Mutational analysis of a nanobody designed against a bacterial YCII-related domain-containing protein

A lysine projects from a helical face of the target, a bacterial YCII-related domain-containing protein, offering both a positive charge and a long aliphatic stem. Beside it lies a patch of methionine, alanine and valine, bordered by further charged residues. The structures and binding outcomes described here are all computational predictions, not measurements.

Target sequence: MFIIDLKYIVPLEQLDEHMAAHVKYLDKYYKADVFIMSGRKVPRTGGIILAQADSKEILEKIIADDPFHQHKLAKFTITEFIASQSHPDLKGLIR

Starting nanobody sequence: EVQLVESGGGLVQAGGSLRLSCVASGIIIESRLLAWYRQPPGNERDWVATIYKSSIDYADSVKGRFTVSRDNAKNTLYLQMNSLEPEDTATYYCWDLDLNIWGQGTLVTVSS

Folding the sequences together gives this model.
């Protein structure tokens, strides 16, 4: 399991120009069962994505497909963890 | 309190057109990150389109047939659906991404 932390490194107006493409990108990887959950930080300084992938290396290729990465709008940090405990409603989604 | 209310669904023949509306209250729609989703009978919700300011994108399955727009004076989001196919049969929802608020949906049935 992985946490992808996005830190915005440009004014929000530049993120906004690519937002629809970013949402399309997120949907692609929700459909592929890679992304489990995502949202913006409060305050809006970035975003968080909860992901499952076979390796960090595979996930790095997936991140490179993000318009926010392609246009250098955010810094991406990956943290790997073992999902040893979860809410029962999430058990069917997590490996 | 923020509410989104979809309308304009109905029965339409294949090849026909329909325009859906999503009326917002408690927010100003002009500045919102908004999406259309649809849920076919017995299936999960599928993304259709997203609009944010001048940024617009569509699912490949509807690109060229569907158009998202908004009327800021009426605080309303629209989905113009042309060249409808039976596979477009679904309940259509509008969604405010940042607030995670959904409308109750409007049913579209496309008959062959």
């Amino acid at each position: 399991m992985f946490i992808i932390d996005l830190k915005y490194i440009v004014p929000l107006e530049q993120l906004d120009e690519h937002m629809a493409a970013h949402v399309k990108y997120l949907d692609k990887y929700y459909k592929a069962d890679v992304f489990i959950m995502s949202g913006r930080k409060v305050p809006r300084t970035g975003g968080i994505i909860l992901a499952q992938a076979d390796s960090k290396e595979i996930l790095e290729k997936i991140i490179a497909d993000d318009p926010f990465h392609q246009h250098k709008l955010a810094k991406f940090t990956i943290t790997e963890f073992i999902a040893s405990q979860s809410h029962p409603d999430l058990k069917g989604l997590i490996r | 309190e923020v509410q989104l209310v979809e309308s304009g669904g109905g029965l339409v023949q294949a090849g026909g057109s329909l325009r859906l509306s999503c009326v917002a209250s408690g927010i100003i729609i002009e500045s919102r990150l908004l999406a259309w989703y649809r849920q076919p009978p017995g299936n999960e919700r599928d993304w259709v389109a997203t609009i944010y300011k001048s940024s617009i994108d569509y699912a490949d399955s509807v690109k060229g047939r569907f158009t998202v727009s908004r009327d800021n004076a009426k605080n309303t989001l629209y989905l113009q659906m042309n060249s409808l196919e039976p596979e477009d049969t679904a309940t259509y929802y509008c969604w405010d991404l940042d607030l995670n608020i959904w409308g109750q949906g409007t049913l579209v049935t496309v008959s062959s």

Numbering is sequential along each chain and follows no antibody scheme. In the starting design, binder Leu33 in CDR1, Thr50 and Tyr52 in CDR2, and Leu97 in CDR3 cover target Met19, Ala20 and Val23. Binder Asp57 and Asp60 pair with the lysine, target Lys24, while binder Asp46, Lys53 and Asp98 form salt bridges with target Lys31, Asp16 and Arg40, respectively. Each candidate mutates the nanobody and is made from, and compared with, the running best, initially this design.

The first candidate combines Leu33Pro, Tyr52Val and Leu97Gly, replacing side chains that touch target Met19, Asp16 and Val23. It is predicted to bind worse and has no reliable docked position. Stripping away so much nonpolar surface probably uncovers the patch, although proline and glycine may also disturb the backbone.

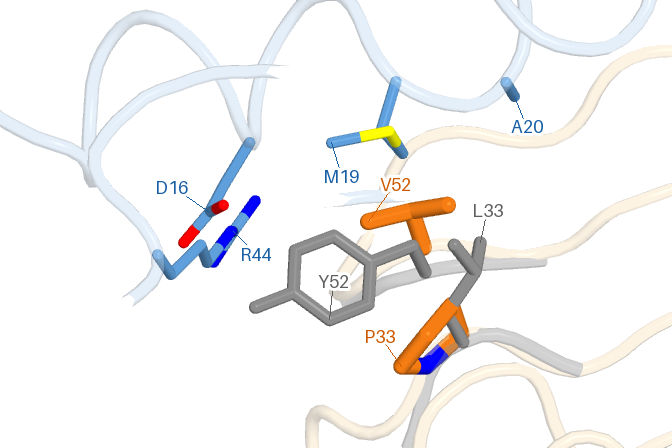
Tyr52Val and Leu33Pro are overlaid on the earlier pose, with old side chains gray, new ones orange, and target Asp16, Met19, Ala20 and Arg44 blue. Dashes in these pictures mark polar contacts in a single prediction; a bond that most other predictions lack is treated as absent in the text.

Leu97Phe, made alone, puts an aromatic ring where the CDR3 leucine rests against target Val23. Predicted affinity decreases. The complex is too uncertain to show where the ring goes, but added hydrophobic bulk is apparently insufficient to improve this position.

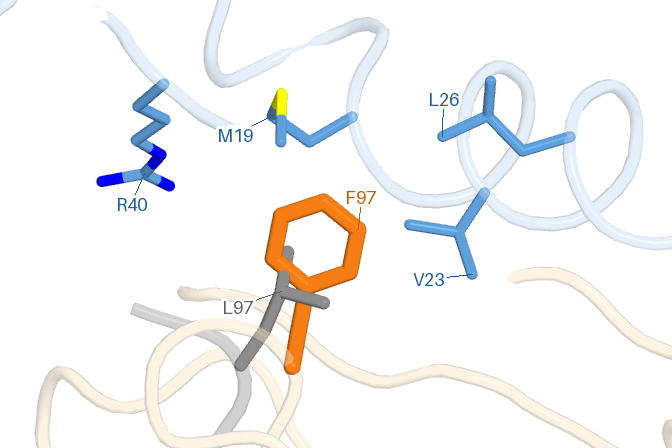
Leu97Phe is shown with target Met19, Val23, Leu26 and Arg40.

Leu97Phe next appears with Thr50Ser and Tyr58Ser in CDR2. Binder Thr50 touches target Ala20 and Val23, and the backbone of binder Tyr58 hydrogen-bonds to target Lys24. The candidate ranks lower, with no dependable pose. Since Leu97Phe is unfavorable alone, the effect of the serines remains unknown.

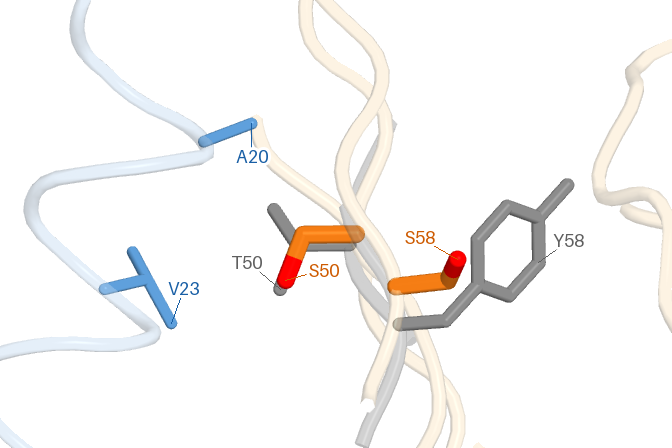
Thr50Ser and Tyr58Ser appear with target Ala20 and Val23.

Leu33Phe and Tyr52Leu exchange aliphatic and aromatic side chains over target Met19, while Asp57Tyr replaces a CDR2 residue that touches target Ala20 and pairs with Lys24. The combination is predicted to bind worse, and its placement is unresolved. Losing both that salt bridge and the tyrosine's hydrogen bond to target Asp16 may contribute.

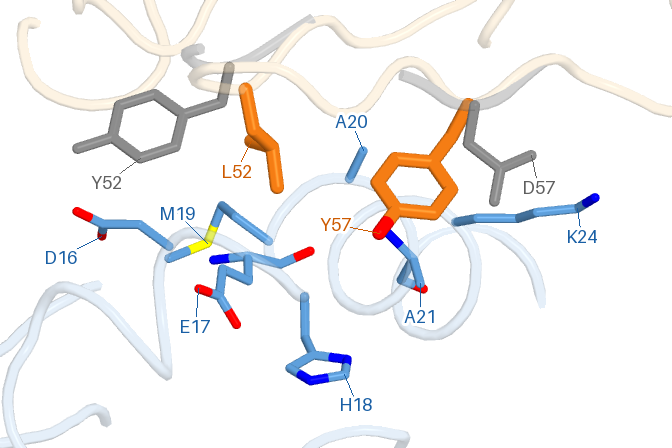
Tyr52Leu and Asp57Tyr are overlaid on the earlier pose near target Asp16, Met19, Ala20 and Lys24.

Leu33Met, Asp57Asn and Leu97Ile alter the partners of target Met19, Lys24 and Val23 while roughly preserving their sizes. Predicted affinity decreases, and no clear interface emerges. Asparagine lacks the charge needed for a salt bridge, but the reshaped nonpolar side chains could equally be responsible.

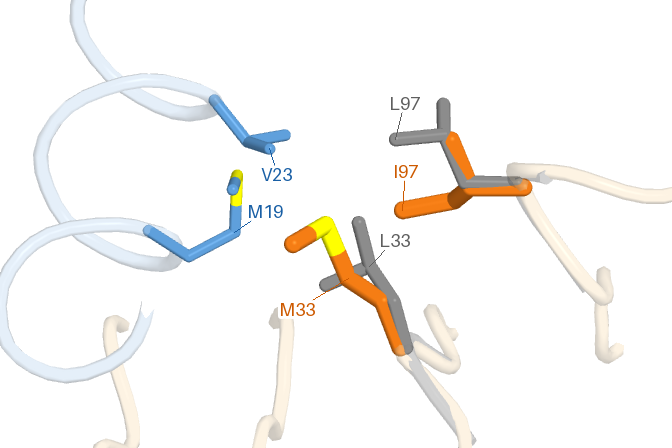
Leu33Met and Leu97Ile are overlaid on the earlier pose beside target Met19 and Val23.

Tyr52Phe, Lys53Arg and Asp57Glu all fall in CDR2, where the tyrosine touches target Met19 and hydrogen-bonds to Asp16, and the charged residues pair with target Asp16 and Lys24. This candidate ranks about the same and is not retained. Binder Phe52 lies against target Asp16 and Glu17, and binder Arg53 turns to target Glu13. The new glutamate keeps its salt bridge and also reaches target Ala21. Losses elsewhere, including the contact of binder Thr50 with target Val23, may offset any gains.

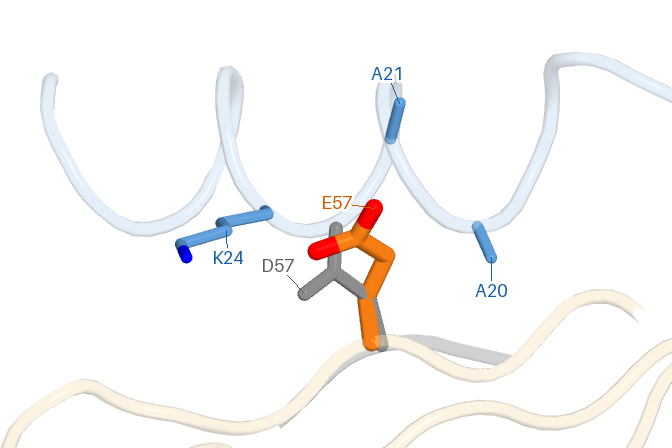
Asp57Glu is shown with target Ala20, Ala21 and Lys24.

Lys53Gly and Leu97Trp remove the side chain paired with target Asp16 and enlarge the one on target Val23. The pair is predicted to bind worse. Without a trustworthy pose, the lost charge, a more flexible loop and a poorly fitting indole all remain possible causes.

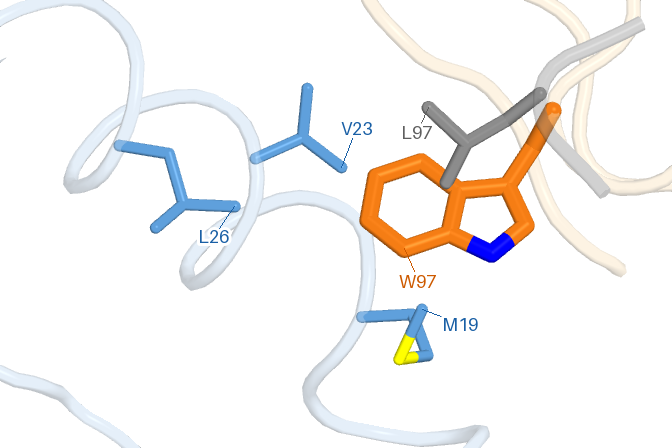
Leu97Trp appears with target Met19, Val23 and Leu26.

Lys53Glu alone reverses the charge of the residue bridging to target Asp16. The candidate ranks lower and has no settled position on the target. Repulsion is a reasonable inference, since target Glu13, Asp16 and Glu17 make this end of the site acidic.

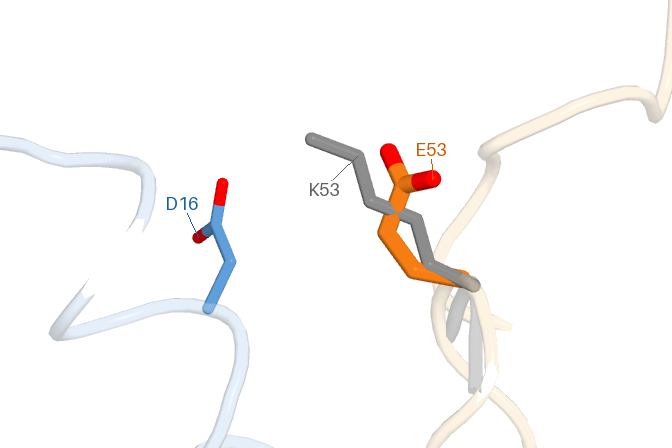
Lys53Glu is shown beside target Asp16.

Lys53Arg, Asp57Arg and Tyr58Thr change the partner of target Asp16 and two partners of target Lys24. Predicted affinity decreases, leaving the binding geometry uncertain. An arginine at binder position 57 would confront the target lysine with a like charge, a plausible cause that this combination does not isolate.

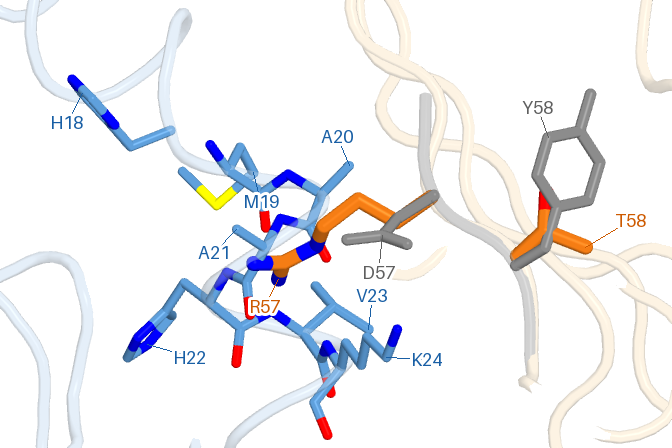
Asp57Arg and Tyr58Thr are overlaid on the earlier pose along target His18 to Lys24.

Lys53Arg is then paired with Asp98Gln, altering the salt-bridge partners of target Asp16 and Arg40. This design is predicted to bind worse, and its contacts cannot be assigned. Because Lys53Arg is tolerated in one earlier combination, suspicion falls on neutralizing the CDR3 aspartate, although that mutation is not tested alone.

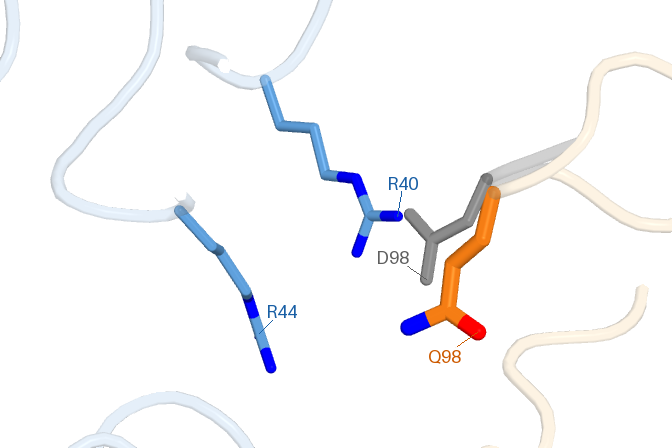
Asp98Gln is overlaid on the earlier pose near target Arg40 and Arg44.

Leu33Val shortens the CDR1 side chain that lies against target Met19. It ranks lower, with no well-defined complex. Valine branches closer to the backbone and may fail to reach the methionine as leucine does.

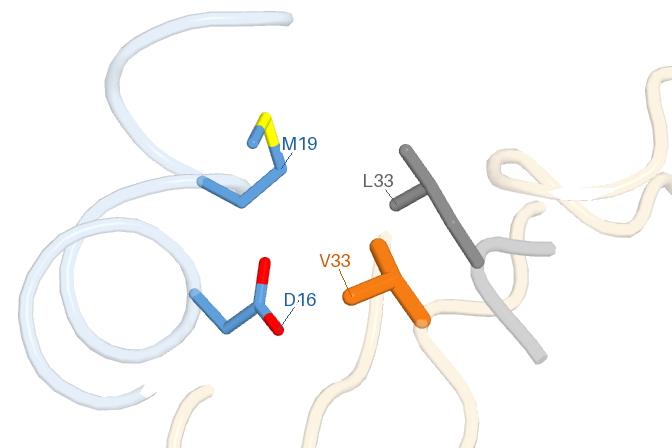
Leu33Val appears with target Asp16 and Met19.

Leu33Trp instead places a much larger side chain at the same contact with target Met19. Predicted affinity again decreases, and the pose is unreliable. Taken with the valine result, this suggests a space suited to leucine's size and shape.

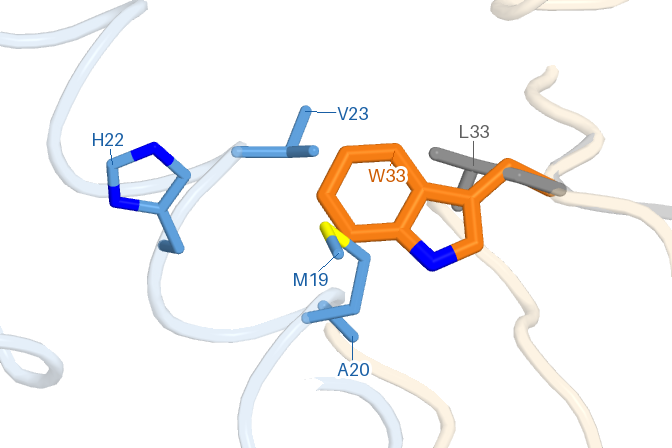
Leu33Trp is overlaid on the earlier pose with target Met19, Ala20, His22 and Val23.

Ser31Thr, Tyr52Phe and Leu97Tyr span all three CDRs. The serine has no persistent target contact, the original tyrosine meets target Asp16 and Met19, and the leucine meets target Val23. The candidate is predicted to bind far better and becomes the running best. Binder Thr31 still makes no stable contact, and Phe52 keeps both neighbors without the hydrogen bond. Binder Tyr97 now spans target Met19 and Val23. Broader coverage of the patch may explain the gain, but no mutation can be credited separately, and the contacts do not explain why phenylalanine at position 97 fares so differently.

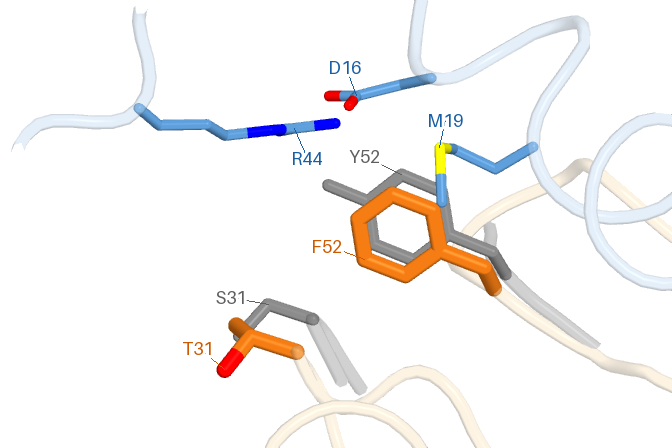
Tyr52Phe and Ser31Thr are shown with target Asp16, Met19 and Arg44.

On this background, Thr50Ile changes the residue over target Ala20 and Val23, and Asp57Glu lengthens the acid touching target Ala20 and Lys24. Predicted affinity increases, and both mutations are carried forward. Both new side chains lie against target Lys24, with the glutamate keeping the salt bridge and reaching target Ala21. Binder Trp95 also meets target Val23. Closer packing along the helix seems to outweigh the loss of the bonds from binder Tyr58 and Asp60 to the lysine, and of the contact between binder Tyr97 and target Met19.

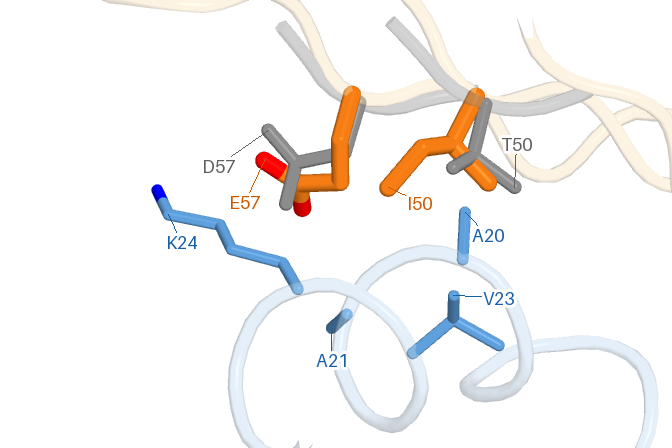
Asp57Glu and Thr50Ile appear with target Ala20, Ala21, Val23 and Lys24.

Glu57Tyr and Tyr97His replace the acid paired with target Lys24 and the ring on target Val23. The result ranks far lower. Binder His97 still touches the valine, and Tyr57 touches target Ala20 and Ala21 but no longer the lysine. Binder Ile50 and Ser55 also lose target Val23 and Glu17, respectively. The missing salt bridge is a likely cost, though the smaller, more polar histidine may share responsibility.

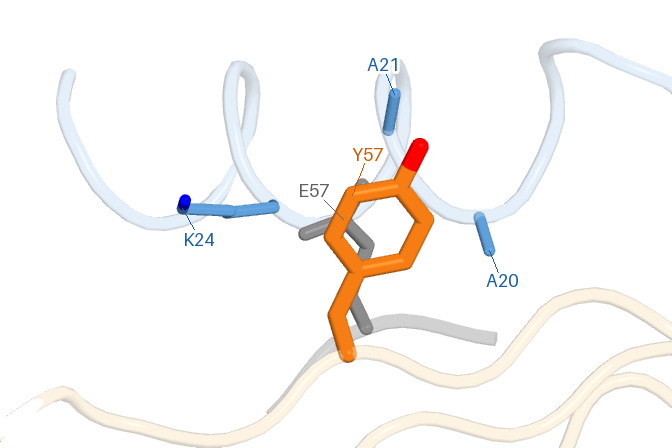
Glu57Tyr is shown with target Ala20, Ala21 and Lys24.

Leu33Ser and Asp98Gly shrink the leucine, which now touches target Met19 and Val23, and the aspartate paired with target Arg40. This candidate is predicted to bind far worse and cannot be placed with confidence. It presumably gives up a hydrophobic contact and a salt bridge together, so their separate costs are unknown.

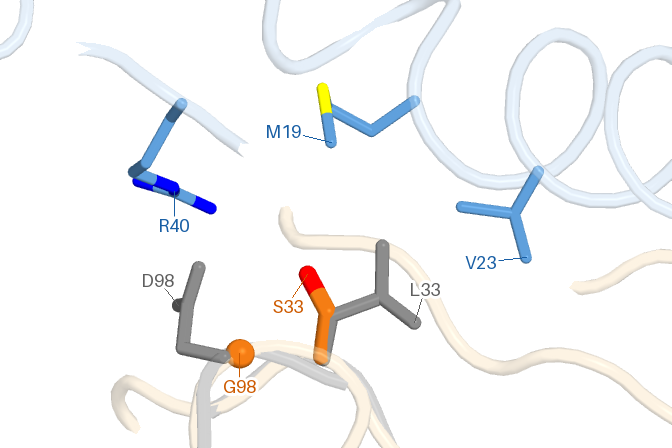
Leu33Ser and Asp98Gly are overlaid on the earlier pose near target Met19, Val23 and Arg40.

Phe52Ala alone removes the CDR2 ring resting on target Asp16 and Met19. The candidate ranks higher and becomes the running best. The alanine only grazes target Met19 and Ala20, but binder Ser54 and Ser55 gain hydrogen bonds to the backbone of target Asp16, and binder Tyr97 regains target Met19. Binder Lys53 loses its salt bridge, and Ser55 its bond to the backbone of target Glu17. Removing the ring probably lets the loop settle differently against the helix, to the benefit of neighboring residues.

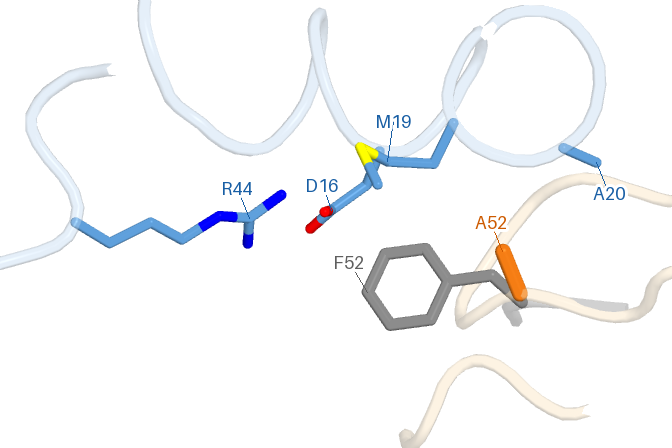
Phe52Ala appears with target Asp16, Met19, Ala20 and Arg44.

Ile50Thr and Glu57Asp restore the starting residues at two contacts with target Lys24, while Lys53Arg changes the side chain resting on target Asp16. Predicted affinity decreases sharply. Binder Arg53 forms a salt bridge with that aspartate, and binder Tyr58 and Asp60 recover their bonds to the target lysine. However, binder Thr50 and Asp57 do not pack against the lysine, although Asp57 keeps its salt bridge, and binder Tyr37 loses a hydrogen bond to target Asp27. The added charge pairs apparently cannot compensate, consistent with the earlier gain from isoleucine and glutamate together.

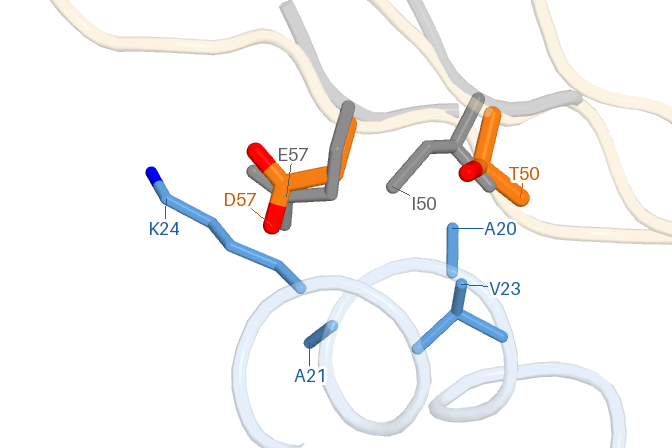
Glu57Asp and Ile50Thr are shown with target Ala20, Ala21, Val23 and Lys24.

The best design overall is therefore the Phe52Ala candidate. It carries Ser31Thr, Thr50Ile, Tyr52Ala, Asp57Glu and Leu97Tyr relative to the starting nanobody, and is predicted to bind far better, with a confidently modelled interface.

Final nanobody sequence: EVQLVESGGGLVQAGGSLRLSCVASGIIIETRLLAWYRQPPGNERDWVAIIAKSSIEYADSVKGRFTVSRDNAKNTLYLQMNSLEPEDTATYYCWDYDLNIWGQGTLVTVSS

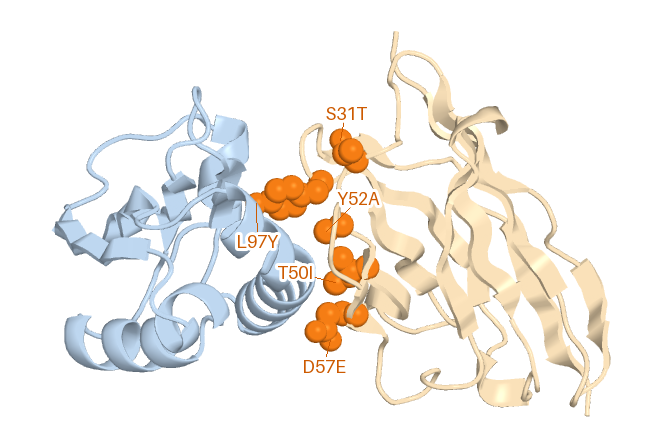
The final complex shows the target in pale blue and the binder in pale orange, with side chains that differ from the start as orange spheres.

The predictions favor a binder that covers target Met19, Ala20 and Val23 with closely fitting side chains and extends that packing onto target Lys24. On the binder, this means leucine at 33, isoleucine at 50 together with glutamate at 57, and tyrosine at 97, although the last three are supported only in combinations. Binder Trp47 and Trp95 complete this surface. At position 52, alanine is preferred to phenylalanine, apparently because it lets binder Ser54 and Ser55 bond to the backbone of target Asp16. At the edges, the favored design keeps binder Asp46 and Asp98 opposite target Lys31 and Arg40.

The predictions disfavor an acid at binder position 53, a smaller or much larger residue at 33, and phenylalanine at 97 on the starting background. Every combination that removes the negative charge at 57 or 98 also ranks lower. Complementary charges thus appear worth preserving, but extra salt bridges are not favored at the expense of close packing along the helix.